Biochemist: The target is a RelE/ParE family toxin from a type II toxin-antitoxin system.

Its sequence: MIRSFRDKTSEAVSNGKAPKGFPADLVRAAQRKLFMIDNATELSDLRTPPGNRLEPLKGNRAGQHSIRINDQFRVCFRWADGQAEDVEITDYH

The starting 64-residue minibinder: MKKYTKEERKEFYKYADEFMQKLFEKDPKFFKLFQRTMKELKKKYKNPFDAYKALVEEFKKENQ

The predicted pose of the binder on its target:
């Protein structure tokens, strides 16, 4: 379950709004991934499908995880007590 | 309360992802309805996984 978003852009996308400069197919893919996160009961649920490429993040994002939206974008989040916090759509190369 | 095996959960999550992809590509308006319906189903079902299964089944019927 998503407890919080890191920014208003990520929250708007979760509600089906396309921020300026976001292609419609990115918004649809992001919504699908955000729905998965919102309804996961354990972190390991997000390993399926394997294209999610669930990864722990390092460096200045240590303590966060990501799942893949497409080749250019990921959803980053913290996982605590069965909830996702600071959920953020990130351009991640 | 019935527990699902790891394999049963994995199979459902895979199916649900494919179903959502097809549904939202068909008509993007379904996403808001999907979210609203899931909020209501979470009130009915103690187990969130059961709510998720019920959600997919409801939209499957509407799109046959």
């Amino acid at each position: 379950m998503i407890r919080s978003f890191r920014d208003k852009t990520s929250e708007a996308v979760s509600n089906g709004k396309a921020p300026k400069g976001f292609p419609a197919d990115l918004v649809r893919a992001a919504q699908r991934k955000l729905f998965m996160i919102d309804n996961a009961t354990e972190l390991s649920d997000l390993r399926t499908p394997p294209g999610n490429r669930l990864e722990p993040l390092k460096g200045n994002r240590a303590g966060q995880h990501s799942i893949r939206i497409n080749d250019q974008f990921r959803v980053c989040f913290r996982w605590a007590d069965g909830q996702a916090e600071d959920v953020e759509i990130t351009d991640y190369h | 309360m019935k527990k699902y095996t790891k394999e049963e959960r994995k199979e459902f999550y895979k199916y649900a992802d494919e179903f959502m992809q097809k549904l939202f590509e068909k008509d993007p308006k379904f996403f808001k309805l999907f979210q609203r319906t899931m909020k209501e189903l979470k009130k009915k079902y103690k187990n969130p996984f059961d709510a998720y299964k019920a959600l997919v089944e409801e939209f499957k019927k509407e799109n046959q």

What is the site like?

Structural biologist: It is mostly helical. The target's hydrophobic Phe35 and Met36 lie among basic Arg32 and Lys33, acidic Asp38 and Asp45, and neutral polar residues. Every structure and binding effect here is computed rather than measured.

Biochemist: Each step swaps binder residues in the best design so far, the reference. What do p.Lys10Asn and p.Met20Gln do?

Structural biologist: The variant ranks worse. Helix 1 loses a charge and a hydrophobic side chain, but neither design is placed reliably on the target, so contacts cannot explain the result.

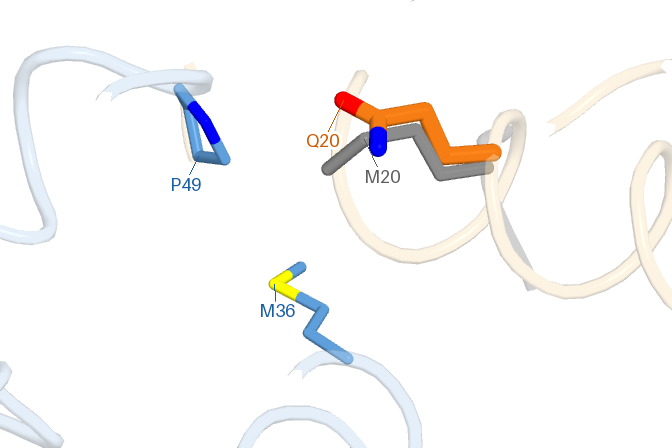
Swap p.Met20Gln near target Met36 and Pro49, with the old binder overlaid on the new pose (old side chain gray, new orange, target residues blue). The close-ups each come from a single predicted structure, whose polar contacts are dashed; a bond that most other predictions lack is treated as absent in the text.

Biochemist: And p.Phe31Leu with p.Arg36Lys, in helix 2?

Structural biologist: Predicted binding is reduced. Both swaps are fairly conservative, and with the pose still uncertain, the cause is unclear.

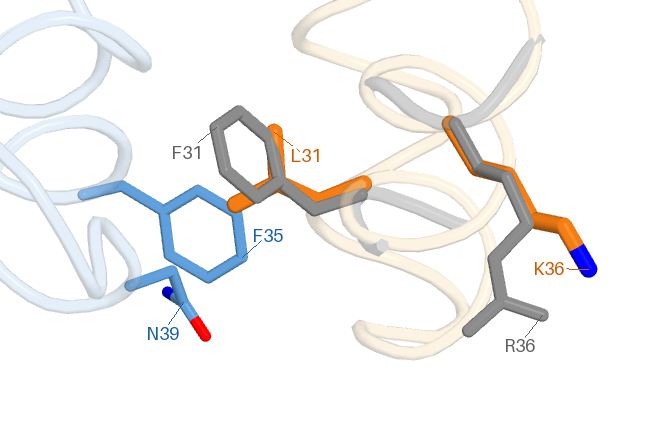
Swaps p.Phe31Leu and p.Arg36Lys near target Phe35 and Asn39, old binder overlaid on the new pose.

Biochemist: What about p.Tyr13Phe, p.Met20Phe and p.Phe31Leu together?

Structural biologist: That is a poorer predicted binder. It reshapes bulky side chains in helices 1 and 2, again without a dependable pose to interpret.

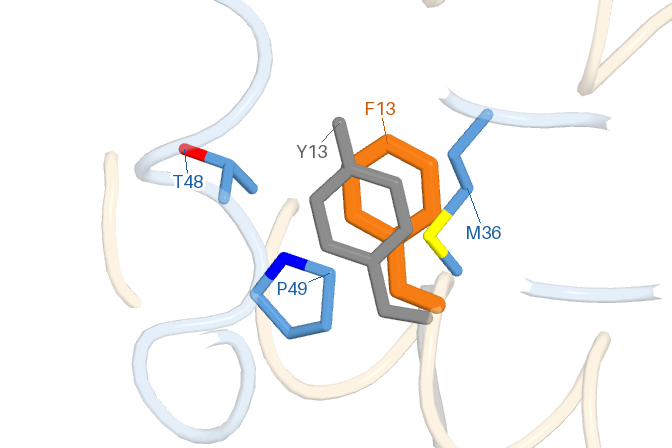
Swap p.Tyr13Phe near target Met36, Thr48 and Pro49, old binder overlaid on the new pose.

Biochemist: And p.Tyr13Phe with p.Gln21Lys?

Structural biologist: This ranks better and becomes the reference, now with a credible pose. Binder Phe13 nestles against target Met36, Asn39, Ala40, Asp45 and Thr48, where a ring without a hydroxyl may be easier to bury. Binder Lys21 lies against target Arg32 despite their like charges. This step cannot apportion the credit.

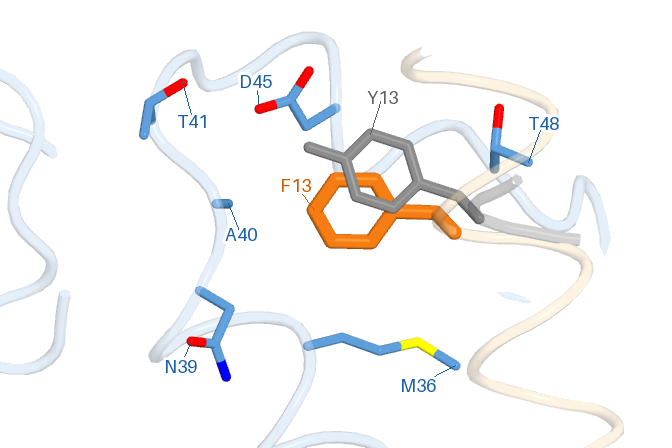
Swap p.Tyr13Phe among target Met36, Asn39, Ala40, Thr41, Asp45 and Thr48.

Biochemist: How do p.Lys21Leu and p.Phe34Ile fare?

Structural biologist: They rank worse, and the placement becomes uncertain. Leucine removes the like charge beside target Arg32, but isoleucine replaces a helix 2 ring resting on target Phe35. Losing that aromatic contact may outweigh any relief.

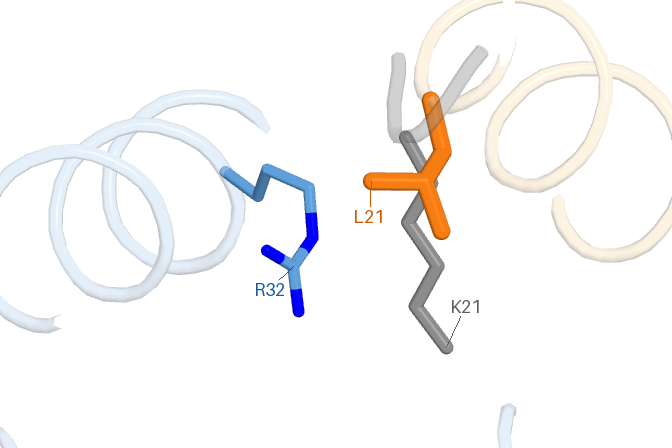
Swap p.Lys21Leu beside target Arg32, variant overlaid on the reference pose.

Biochemist: What comes of p.Lys14Asn with p.Tyr52Ile?

Structural biologist: Predicted binding is essentially unchanged, so the reference stays. Binder Asn14 meets target Thr48, which lysine only grazes, and position 52 in helix 3 trades target Phe35 for Asn39. Binder Arg9 gains a salt bridge to target Glu42, while binder Phe13 and Phe24 lose some packing. These changes may cancel.

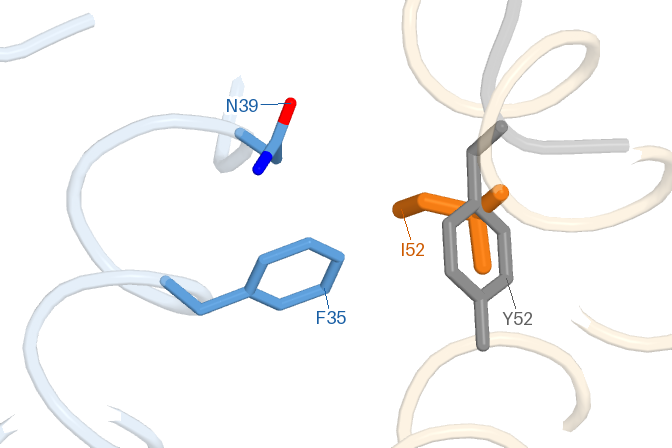
Swap p.Tyr52Ile near target Phe35 and Asn39.

Biochemist: And p.Asp17Ser, p.Phe34Leu and p.Tyr52Glu?

Structural biologist: Predicted binding is sharply reduced, with no reliable pose. In the reference, binder Asp17 forms a salt bridge with target Arg32 and touches target Met36 and Pro49, while both replaced rings contact target Phe35. Losing the charge pair or either ring could be responsible.

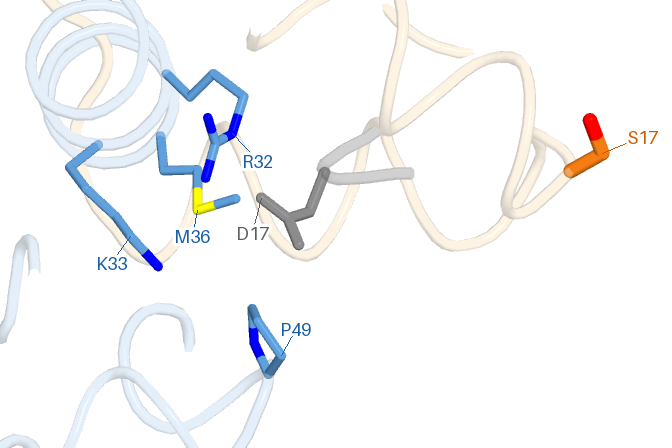
Swap p.Asp17Ser near target Arg32, Lys33, Met36 and Pro49, variant overlaid on the reference pose.

Biochemist: What about p.Asp17Tyr with p.Lys42Thr?

Structural biologist: The design ranks far worse and cannot be placed with confidence. Two salt bridges lose their binder partners, Asp17 for target Arg32 and Lys42 for target Asp38, suggesting that complementary charges help position helices 1 and 2.

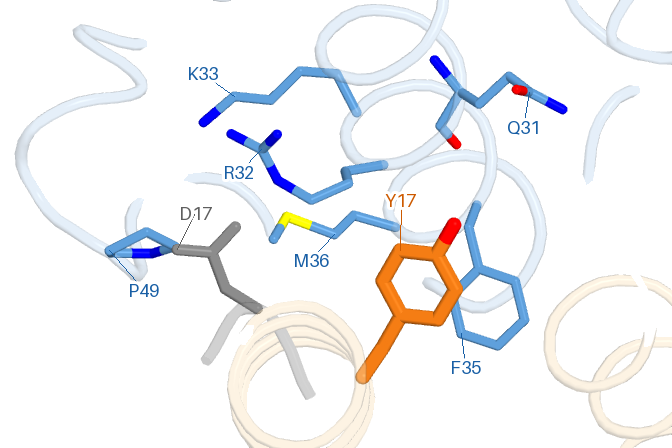
Swap p.Asp17Tyr near target Arg32, Lys33, Met36 and Pro49, variant overlaid on the reference pose.

Biochemist: And p.Phe13Tyr with p.Phe49Arg?

Structural biologist: It is a much poorer predicted binder, its pose unsettled. The restored hydroxyl may fit badly beside target Met36. However, arginine also adds charge in helix 3, where binder Phe49 only brushes target Asn39, Thr41 and Asp45, so either swap could matter.

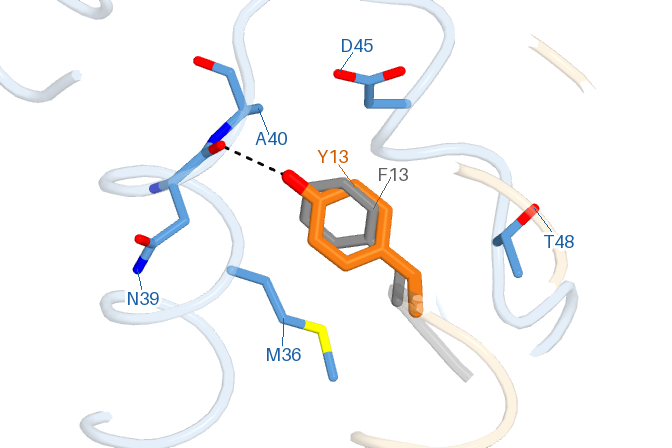
Swap p.Phe13Tyr among target Met36, Asn39, Ala40, Asp45 and Thr48.

Biochemist: How do p.Lys42Arg and p.Tyr52Phe fare?

Structural biologist: Predicted binding is improved, and both carry forward into the reference. Binder position 42 exchanges its salt bridge with target Asp38 for a hydrogen bond to target Asn39, while binder Phe52 stays against target Phe35. Arginine's reach or the less polar ring might help.

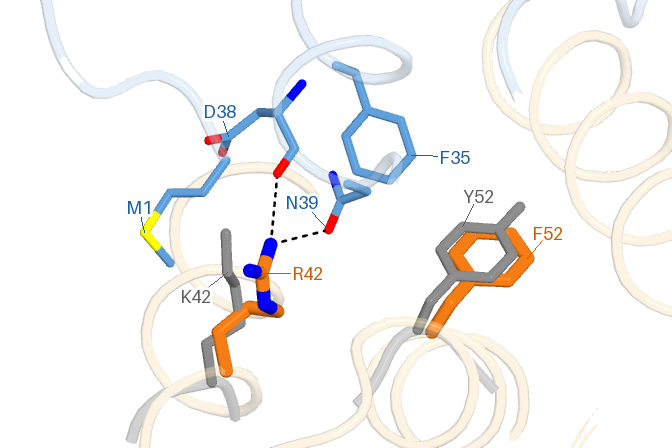
Swaps p.Lys42Arg and p.Tyr52Phe near target Met1, Phe35, Asp38 and Asn39.

Biochemist: What do p.Lys10Ser and p.Phe31Tyr do?

Structural biologist: The pair ranks worse. Binder Ser10 hydrogen-bonds to target Thr48, which lysine scarcely reaches, and the ring at binder position 31 stays against target Gln31. But binder Gln35 loses its hydrogen bond to that glutamine, perhaps outweighing the gain.

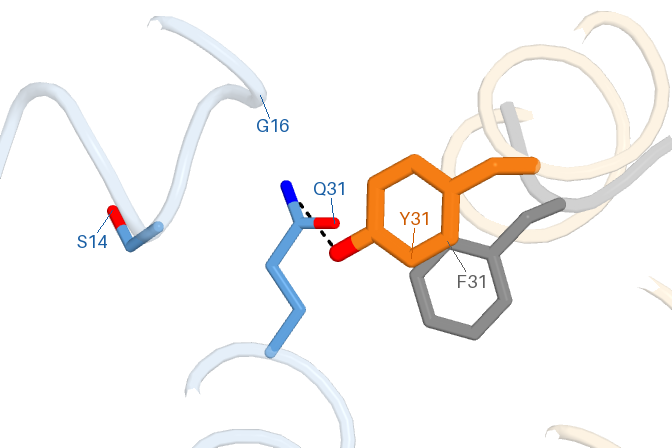
Swap p.Phe31Tyr near target Ser14, Gly16 and Gln31.

Biochemist: And p.Tyr4Leu, p.Lys22Glu and p.Phe31Lys?

Structural biologist: Predicted binding is greatly reduced, leaving no trustworthy pose. Binder Tyr4, in a loop, and Lys22, in helix 1, have no lasting target contacts. Suspicion therefore falls on replacing the ring against target Gln31 with a charge, though that swap is not isolated.

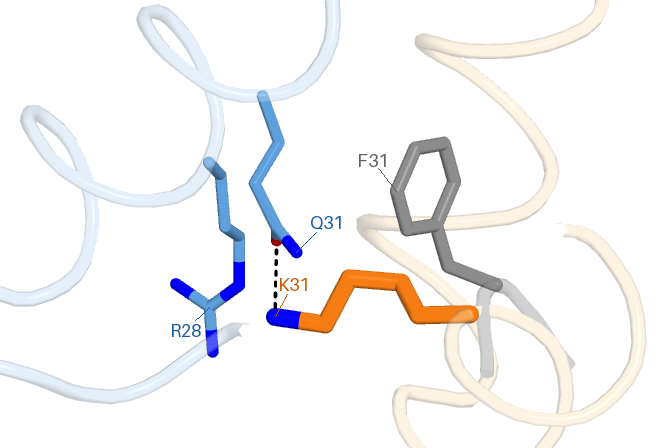
Swap p.Phe31Lys near target Arg28 and Gln31.

Biochemist: What if p.Lys10Ser and p.Phe31Tyr come with p.Lys22Glu?

Structural biologist: That ranks worse than the reference. Binder Glu22 makes no consistent target contact, and the earlier trade recurs: a hydrogen bond gained at target Thr48, another lost at target Gln31.

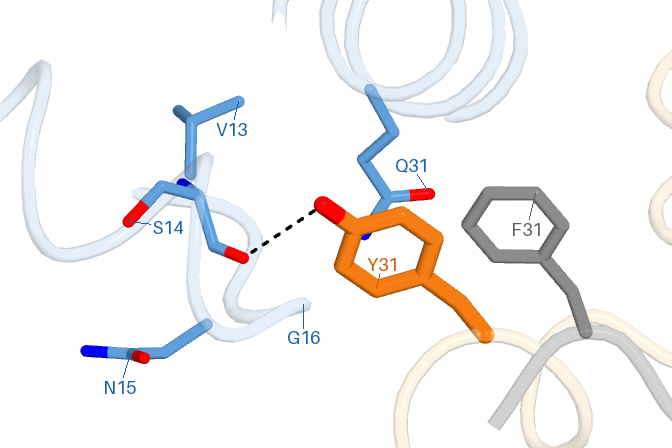
Swap p.Phe31Tyr near target Val13, Ser14, Asn15, Gly16 and Gln31.

Biochemist: How about p.Lys21Pro with p.Phe31Ile?

Structural biologist: This is a far poorer predicted binder. The swapped positions still touch target Arg32 and Gln31, respectively, and binder Arg9, Phe12 and Ala16 gain contacts. Yet binder Phe24 leaves target Arg32, and binder Gln35 and Arg42 lose hydrogen bonds. Proline, lacking a backbone amide hydrogen, may distort helix 1.

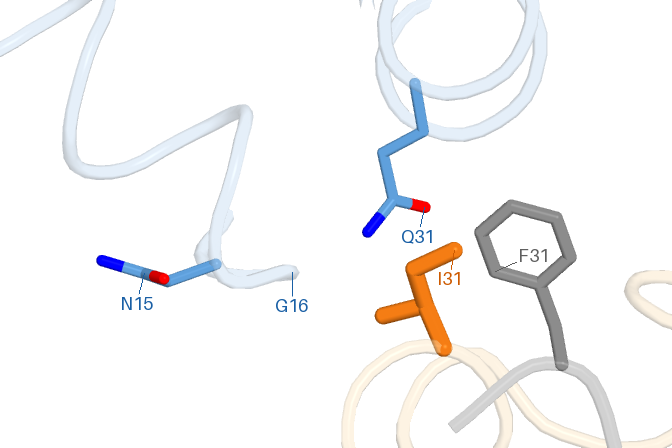
Swap p.Phe31Ile near target Asn15, Gly16 and Gln31.

Biochemist: And p.Phe13Lys with p.Phe24Trp?

Structural biologist: They rank much worse, with no convincing placement. Lysine probably pays for bringing a charge into the niche by target Met36. Tryptophan might also crowd target Arg28, Gln31 and Arg32, where binder Phe24 rests.

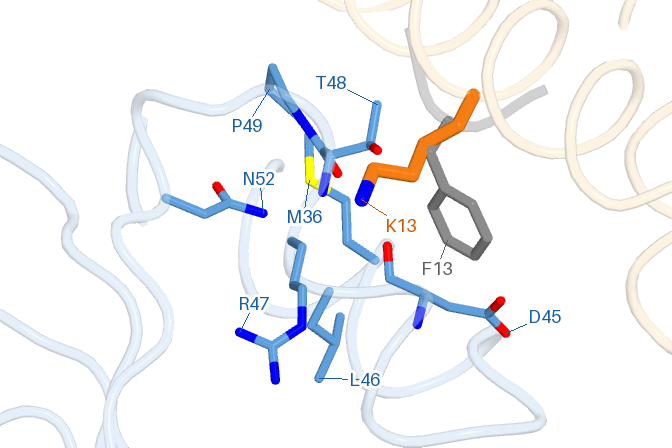
Swap p.Phe13Lys near target Met36, Asp45 and Thr48, variant overlaid on the reference pose.

Biochemist: What comes of p.Arg9Glu with p.Phe31Val?

Structural biologist: Predicted binding is strongly reduced, and the pose is doubtful. In helix 1 of the reference, Arg9 hydrogen-bonds to target Thr41, touches target Glu42 and pairs with target Asp45. That acidic patch would probably repel glutamate, while valine offers target Gln31 less surface than a ring does.

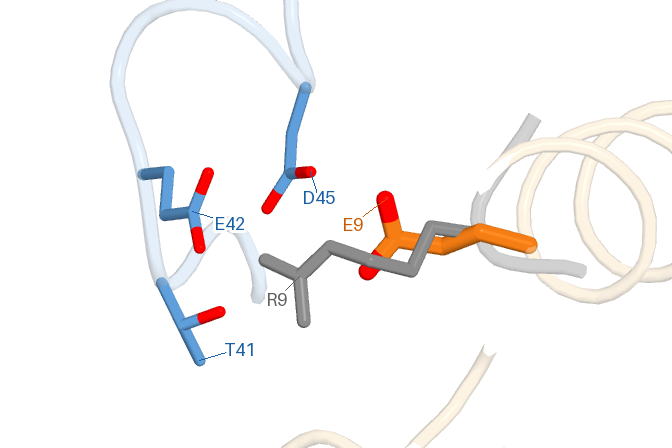
Swap p.Arg9Glu near target Thr41, Glu42 and Asp45, variant overlaid on the reference pose.

Biochemist: And p.Lys10Ser, p.Phe31Tyr and p.Met38Ala?

Structural biologist: The combination ranks far better and becomes the reference. Binder Ala38 touches target Phe35, as methionine does, and binder Ser10 hydrogen-bonds to target Thr48. Binder Tyr31 keeps target Gln31 but now also reaches target Gly16 and hydrogen-bonds to the backbone of target Ser14. Binder Asp17 gains a salt bridge to target Lys33, and the like-charge encounter at target Arg32 eases, though binder Phe13 and Phe24 shed some packing.

Since the other two swaps rank worse as a pair, p.Met38Ala makes the difference in this background. Its smaller side chain may let helix 2 settle closer.

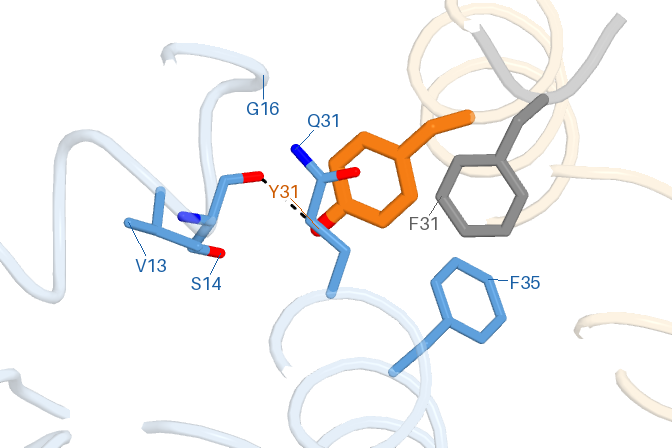
Swap p.Phe31Tyr near target Val13, Ser14, Gly16, Gln31 and Phe35.

Biochemist: Which design is best overall?

Structural biologist: That one, which ranks far better than the start and has a confidently predicted interface. It carries p.Lys10Ser, p.Tyr13Phe, p.Gln21Lys, p.Phe31Tyr, p.Met38Ala, p.Lys42Arg and p.Tyr52Phe.

Its sequence: MKKYTKEERSEFFKYADEFMKKLFEKDPKFYKLFQRTAKELRKKYKNPFDAFKALVEEFKKENQ

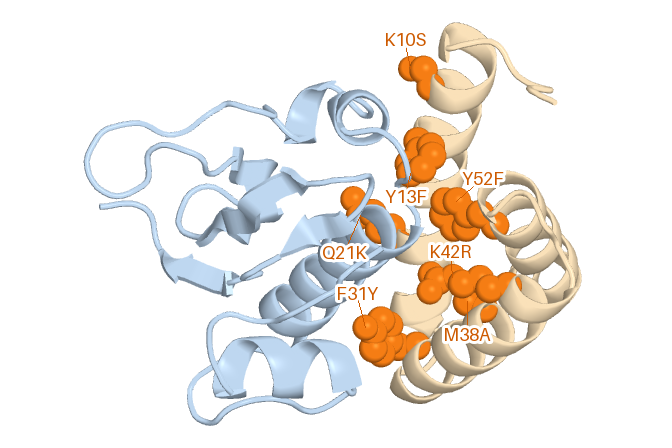
The final complex, with the target pale blue, the binder pale orange and side chains differing from the start as orange spheres.

Biochemist: So what does this target want from a binder?

Structural biologist: On binder helix 1, the predictions favor a nonpolar ring, Phe13, against target Met36, flanked by complementary charges: binder Arg9 for target Asp45, and binder Asp17 for target Arg32 and Lys33. Around target Phe35, they favor the binder's hydrophobic Met20, Phe34, Phe52 and Leu55, with a small Ala38. At the edges, binder Arg42 engages target Asp38 and Asn39, and binder Ser10 and Tyr31 supply hydrogen bonds, though that pair is favored only alongside Ala38.

Because the swaps come in groups, the warnings are inferences. In the binder, avoid removing or reversing the paired charges, putting a hydroxyl or charge at position 13, placing proline in helix 1, or giving up the rings at positions 31 and 34.